# Redesigning a minibinder against the exodeoxyribonuclease 7 small subunit

The target was the bacterial exodeoxyribonuclease 7 small subunit.

Target sequence: MGETEAPARRFEEALAELEGIVQRLEKGELALEESLAAFERGIALVRQLSQRLAEVEQRVELLLKSDAGKLLLRPLPEGAG

Starting binder sequence: MSRREREELEEAREERREIREKMLEVIRALIRALEERKEILEEQARSGNGEGNEEDVELFKEAIRLLRRAQRALEQ

Predicted structure:
């Protein structure tokens, strides 16, 4: 709840901020320096989203691999748990 | 596959879709903003008001090209 919810809320707030900055840039309301900062923030946000996407894709792969492993071969337990 | 595992897989697939859609929204907004800024710099260069704008325009073109590749990959 805490960590997953906190990153999700930060993400939505960052996305909304980015969309607002981009709208102002499209209207020509931002100076060049602010435009460059907005682009840097947007790229950082895309990198964050790409990291989150990779984590989710890995989870999907692990769930599918676990099911396929049950069909073909049972992996050894990782350790005394 | 258990019912619980099936539900977890469905949740992960839905989260993957949501993240992908949000990335596309951000990427499309960035491309649009970069194209508009690039056009402003090109107009300044044409009227002779922009010294050294060609390097800036080229950087914008490279950024747009990279973002369009990412967009295409996500739209698959």
């Amino acid at each position: 709840m805490g960590e997953t919810e906190a990153p999700a809320r930060r993400f939505e707030e960052a996305l909304a901020e980015l969309e607002g900055i981009v709208q102002r840039l499209e209207k020509g309301e931002l100076a060049l320096e602010e435009s460059l900062a907005a682009f840097e923030r947007g790229i950082a946000l895309v990198r964050q989203l790409s990291q989150r996407l990779a984590e989710v894709e890995q989870r999907v792969e692990l769930l599918l691999k676990s099911d396929a492993g049950k069909l073909l071969l049972r992996p050894l337990p990782e350790g005394a748990g | 596959m258990s019912r619980r595992e099936r539900e977890e897989l469905e949740e992960a697939r839905e989260e993957r879709r949501e993240i992908r859609e949000k990335m596309l929204e951000v990427i499309r907004a960035l491309i649009r903003a970069l194209e508009e800024r690039k056009e402003i710099l090109e107009e300044q260069a044409r009227s002779g008001n922009g010294e050294g704008n060609e390097e800036d325009v080229e950087l914008f073109k490279e950024a747009i090209r990279l973002l369009r590749r990412a967009q295409r990959a996500l739209e698959q």

All structures and binding effects described here were computed, and none was measured.

## 1. M1P, I19T and V26I

The first mutant replaced the binder's N-terminal Met1, along with Ile19 and Val26 in helix 1. The parent, here the starting design, had no reliable placement on the target, so their contacts were unknown.

The mutant ranked worse and was dropped. Its placement was also uncertain, leaving no contacts to explain the result.

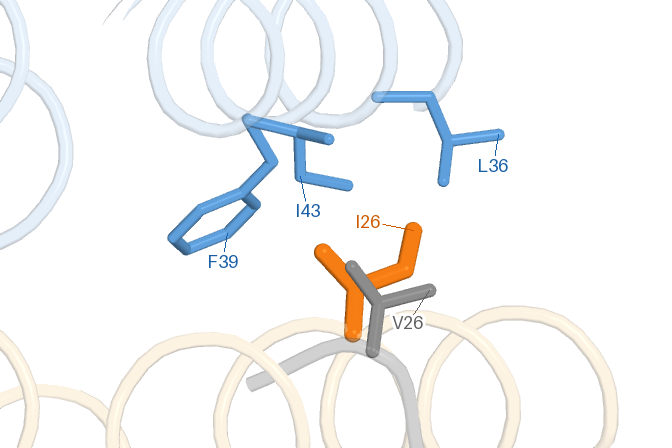
V26I near target Leu36, Phe39 and Ile43, with the old binder laid onto the new pose, the old side chain gray, the new one orange and target residues blue. Here and below, any dashes link polar atoms that lie close in one sampled model; some don't hold up in repeat predictions, and the text doesn't count them.

## 2. M1Y, E5D and L34K

Binder Met1 became aromatic, while in helix 1 Glu5 was shortened and Leu34 gave way to a charged lysine. None had a known target partner.

Predicted binding was reduced, and the parent stayed. The binding mode remained unresolved, and no single replacement could be blamed.

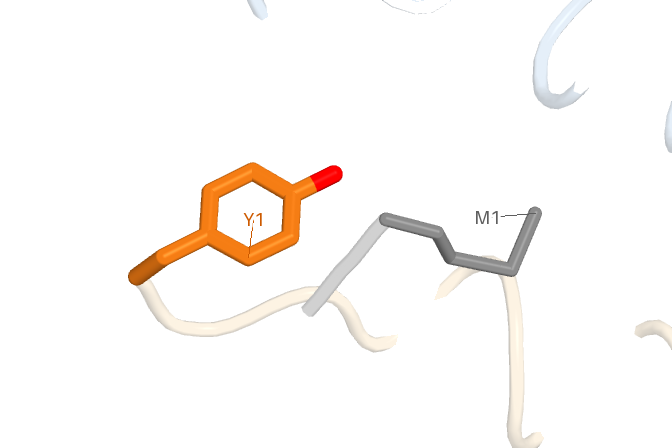
M1Y, with the old binder superimposed on the new pose and no target residue close enough to draw.

## 3. R16N and R32N

Two arginines in binder helix 1, neither with assignable contacts, became asparagines.

This mutant scored below the parent and was set aside. It had no dependable pose either, though asparagine's low helix propensity may have contributed.

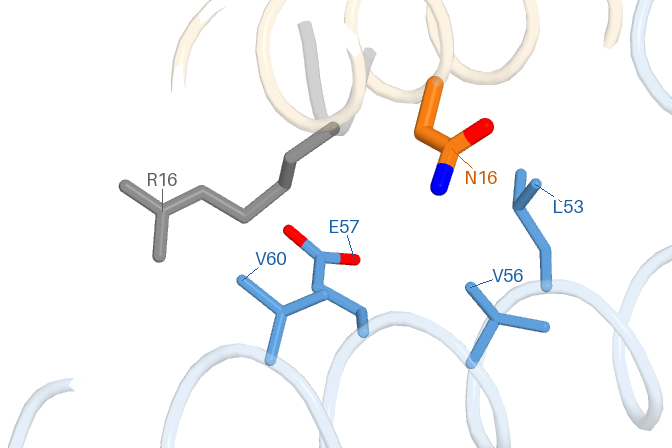
R16N beside target Leu53, Val56, Glu57 and Val60.

## 4. E15A and I27V

Binder Glu15 and Ile27, both in helix 1 and without established partners, were trimmed to smaller side chains.

The pair underperformed in silico and was discarded. No trustworthy interface emerged to show why.

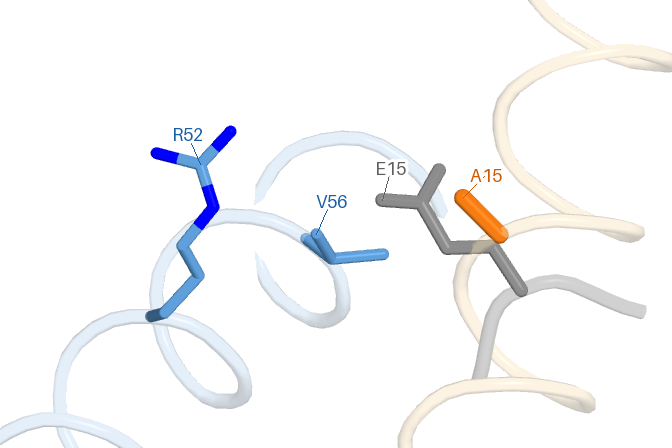
E15A near target Arg52 and Val56.

## 5. E8G

Glycine replaced Glu8, whose contacts were undefined, early in binder helix 1.

The mutant was predicted to bind worse, so Glu8 stayed. Docking remained uncertain, but glycine's flexibility could have destabilized the helix.

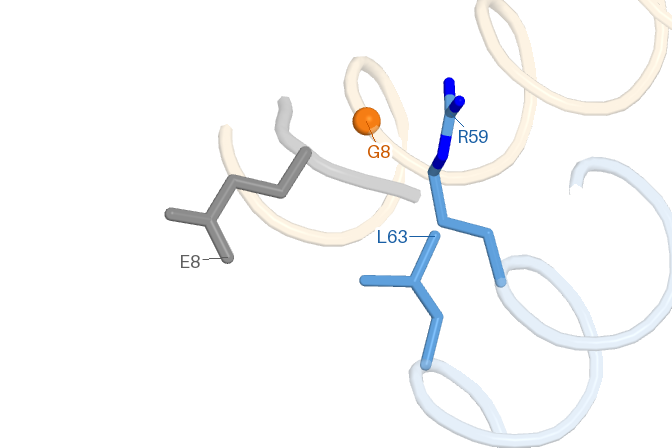
E8G near target Arg59 and Leu63.

## 6. A33H

Ala33 in binder helix 1, also without known contacts, became a larger, polar histidine.

It ranked worse than the parent and was not kept. With neither design reliably docked, the cause was unclear.

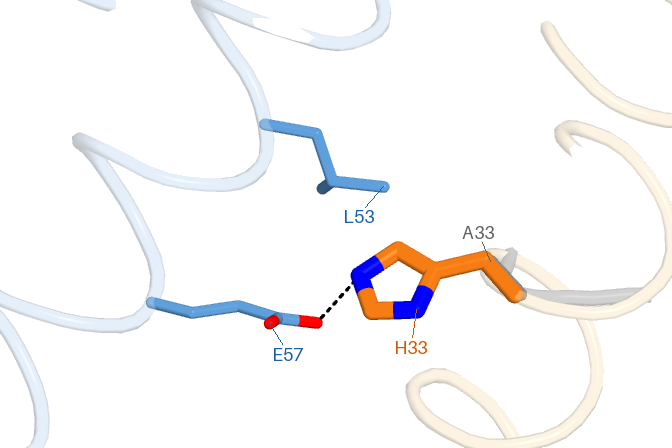
A33H near target Leu53 and Glu57, with the old binder overlaid on the new pose.

## 7. L34A and A63I

This mutant shrank Leu34 in binder helix 1 and enlarged Ala63 in helix 2. Neither had defined contacts in the parent.

Predicted binding was greatly improved, and the mutant became the parent. The binder now had a well-defined pose, with Ala34 against target Phe39 and Ile63 against target Phe39 and Ile43. Moving bulk from one helix to the other may have made room for the phenyl ring while giving it a hydrophobic wall, although neither replacement was tested alone.

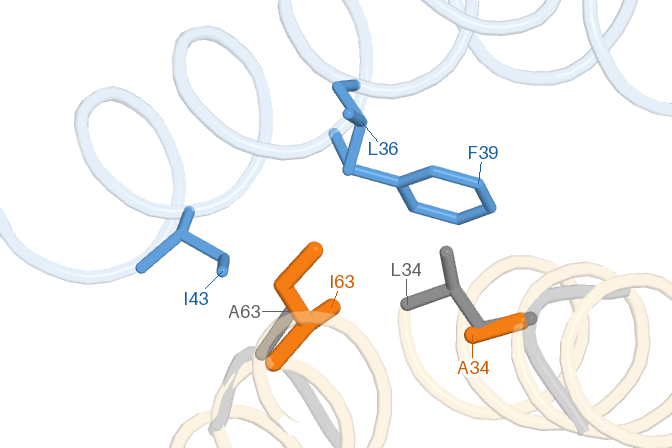
A63I and L34A around target Leu36, Phe39 and Ile43, with the old binder superimposed on the new pose.

## 8. A34Y

Binder Ala34, which rested against target Phe39, was replaced by tyrosine.

The mutant scored far below the parent, and alanine was retained. The well-defined pose was lost. This single replacement suggested that there was little room beside target Phe39, consistent with the uncertain placement of earlier designs carrying leucine or lysine here.

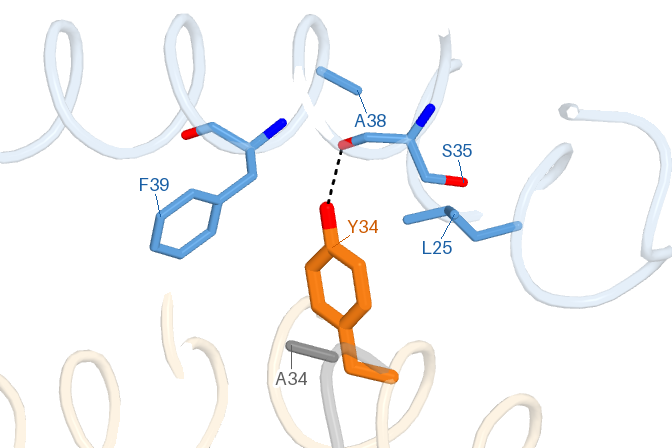
A34Y among target Leu25, Ser35, Ala38 and Phe39.

## 9. A33L

The neighboring binder residue, Ala33, also touched target Phe39. It became leucine.

This mutant outperformed the parent in silico and took its place. Leu33 kept the Phe39 contact and reached target Leu25 and Glu26, probably burying more nonpolar surface. Histidine had not helped here, but it is more polar and was tried before the binder had a settled pose.

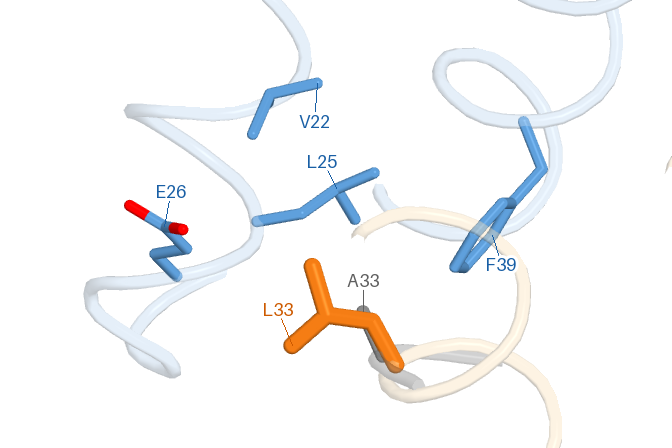
A33L with target Val22, Leu25, Glu26 and Phe39.

## 10. L59Y

Leu59 in binder helix 2 lay against target Leu36 and was exchanged for tyrosine.

Predicted binding was essentially unchanged, so the parent stayed. Tyr59 still met Leu36 and added packing and a hydrogen bond with target Glu40. An exposed hydrogen bond competes with water, which may be why it brought no clear benefit.

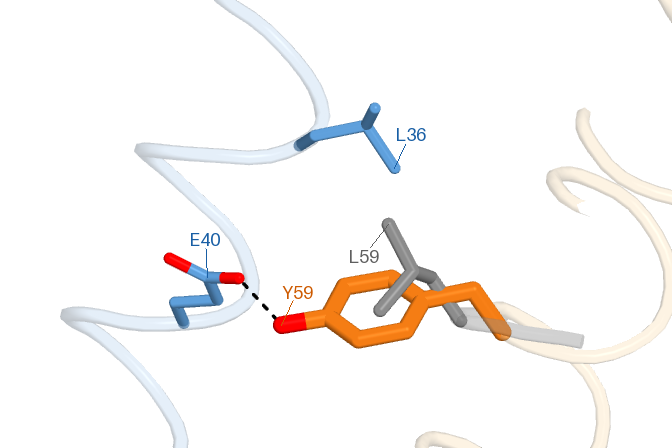
L59Y beside target Leu36 and Glu40.

## 11. L9V, R13K and L41K

Three residues changed along binder helix 1. Leu9 had contacted target Val60 and Leu64, Arg13 had grazed the same pair, and Leu41 had covered target Leu32.

The mutant ranked far worse and was rejected. Val9 met target Leu63 instead, Lys13 only brushed Val60, and Lys41 made no lasting contact. Binder Arg37 gained packing against target Leu25 and a hydrogen bond to its backbone. Lost hydrophobic contacts at both ends of the helix plausibly outweighed that gain, though each replacement's share was unknown.

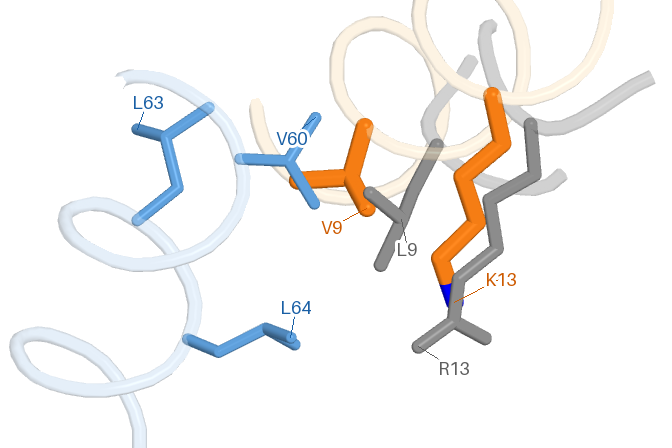
L9V and R13K near target Val60, Leu63 and Leu64.

## 12. L66K

Lysine replaced Leu66, which sat against target Ile43 from binder helix 2.

The mutant was predicted to bind better and was carried forward. Lys66 touched the same residue, so the contacts did not explain the gain. Lysine may suit a partly exposed position, where its methylene groups can pack while its charge stays in water.

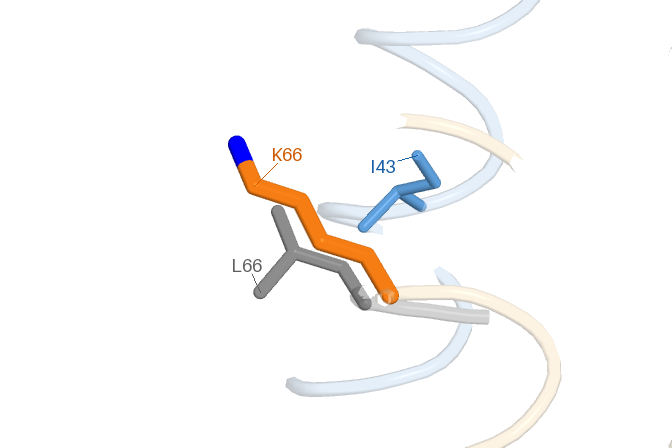
L66K next to target Ile43.

## 13. A34E and F60M

Binder Ala34, in contact with target Phe39, became glutamate. Phe60 in helix 2, which spanned target Leu32, Leu36 and Phe39, became methionine.

Predicted binding was sharply reduced, and neither replacement was kept. Glu34 still touched Phe39, but Met60 reached only Leu36. Elsewhere, binder Ile19 gained target Leu53, while binder Arg16 and Leu74 lost target Val56 and Ser50, respectively. A charge crowded against the phenyl ring, the loss of broad aromatic packing, or both could account for the drop.

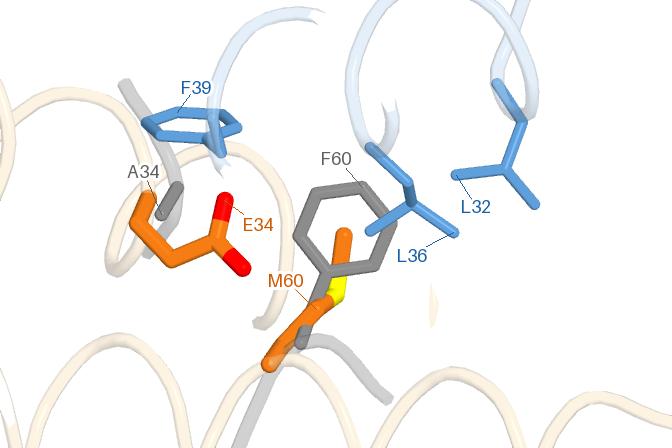
F60M and A34E with target Leu32, Leu36 and Phe39.

## 14. E51D

Glu51, in the loop between the binder's helices, had no persistent target contact. It was shortened to aspartate.

The mutant ranked about level with the parent, which was retained. Asp51 likewise found no stable partner. The distant contacts of binder Arg16, Ile19 and Leu74 shifted just as in mutant 13, suggesting that those shifts had not caused that mutant's decline.

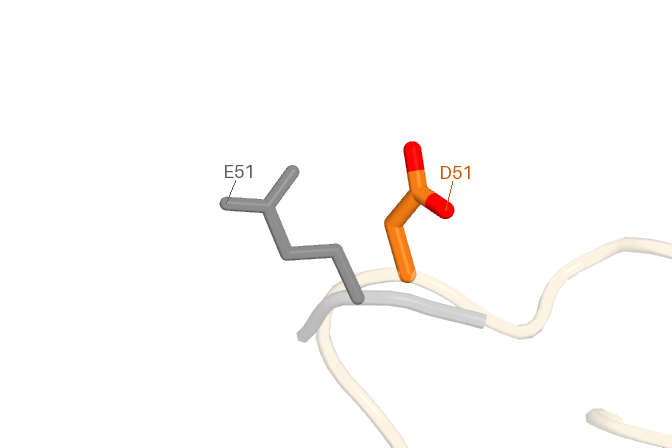
E51D, with no target residue near enough to show.

## 15. R6P, R16L and M23I

All three replacements fell in binder helix 1. Arg6 had no regular partner, Arg16 lay against target Leu53 and Val56, and Met23 touched target Val46, Leu49 and Ser50.

The mutant scored above the parent and succeeded it. Leu16 kept both partners and added target Pro7, Glu57 and Val60. Pro6 skimmed target Leu64 and Asp67, while Ile23 retained only Leu49. Leucine's fit to a largely hydrophobic patch was a plausible source of the gain, but no mutant isolated it.

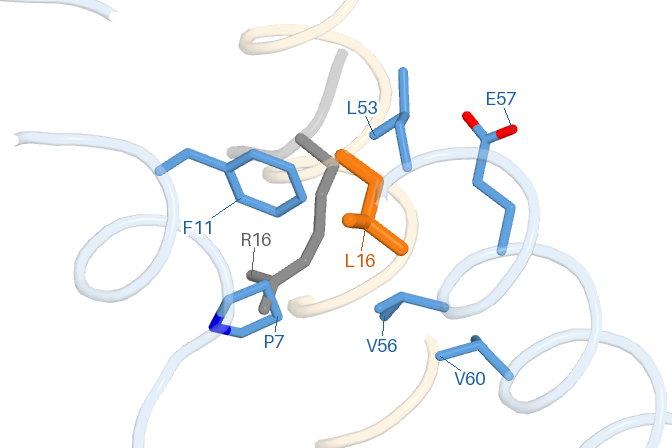
R16L among target Pro7, Phe11, Leu53, Val56, Glu57 and Val60.

## 16. E21Q

Glu21 in binder helix 1, which made no sustained target contact, became neutral glutamine.

Predicted binding was about the same, and the parent stayed. Gln21 did not engage the target either, so this charge probably mattered little.

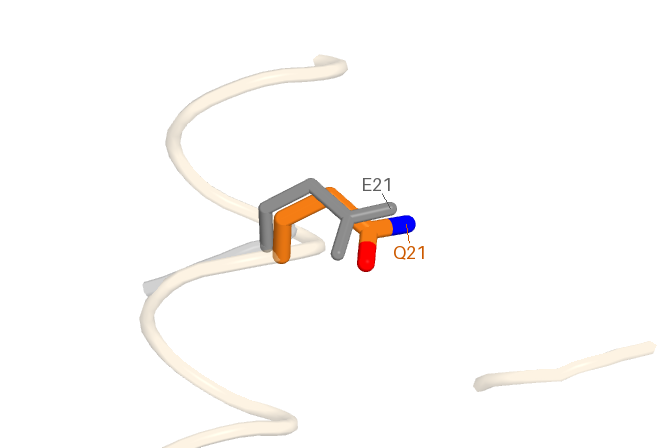
E21Q, with no target residue within drawing distance.

## The best design and what the target favors

The best design was mutant 15, which carried R6P, R16L, M23I, A33L, L34A, A63I and L66K. It ranked far better than the start and had a confidently predicted interface.

Final binder sequence: MSRREPEELEEAREELREIREKILEVIRALIRLAEERKEILEEQARSGNGEGNEEDVELFKEIIRKLRRAQRALEQ

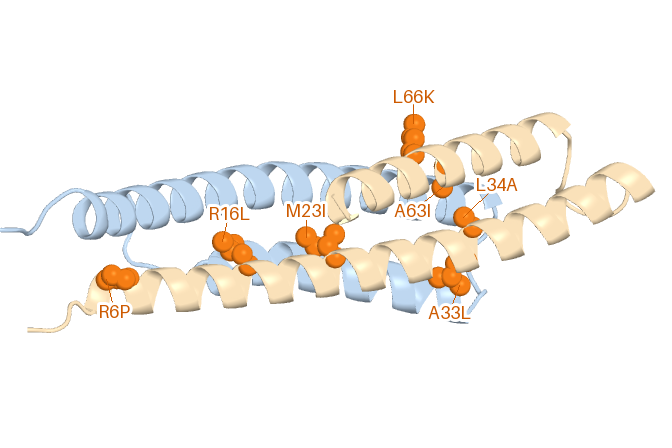
The final complex, with the target pale blue, the binder pale orange and side chains that differ from the start as orange spheres.

The predictions favored a long, mostly hydrophobic binder face laid along the target's helices, with a close fit around target Phe39. There, the preferred binder combination was a small Ala34, aliphatic Leu30, Leu33 and Ile63, and an aromatic Phe60 that also covered target Leu32 and Leu36. Nearby, binder Leu41 met target Leu32, and lysine was preferred to leucine at binder position 66, beside target Ile43.

Toward the other end, binder Leu16 lay on the patch around target Leu53, Val56 and Val60, and binder Leu9 met target Leu63 and Leu64. Binder Arg13 and Arg20 formed salt bridges with target Glu61 and Glu57, respectively, and binder Arg37 hydrogen-bonded to target Ser35, though these polar contacts were not tested individually.

The predictions argued most clearly against bulk at binder position 34. Combined replacements also cautioned against charge at positions 34 and 41, shortening Leu9 and removing the ring of Phe60. Conservative replacements away from the interface and an extra hydrogen bond from position 59 offered no clear predicted advantage.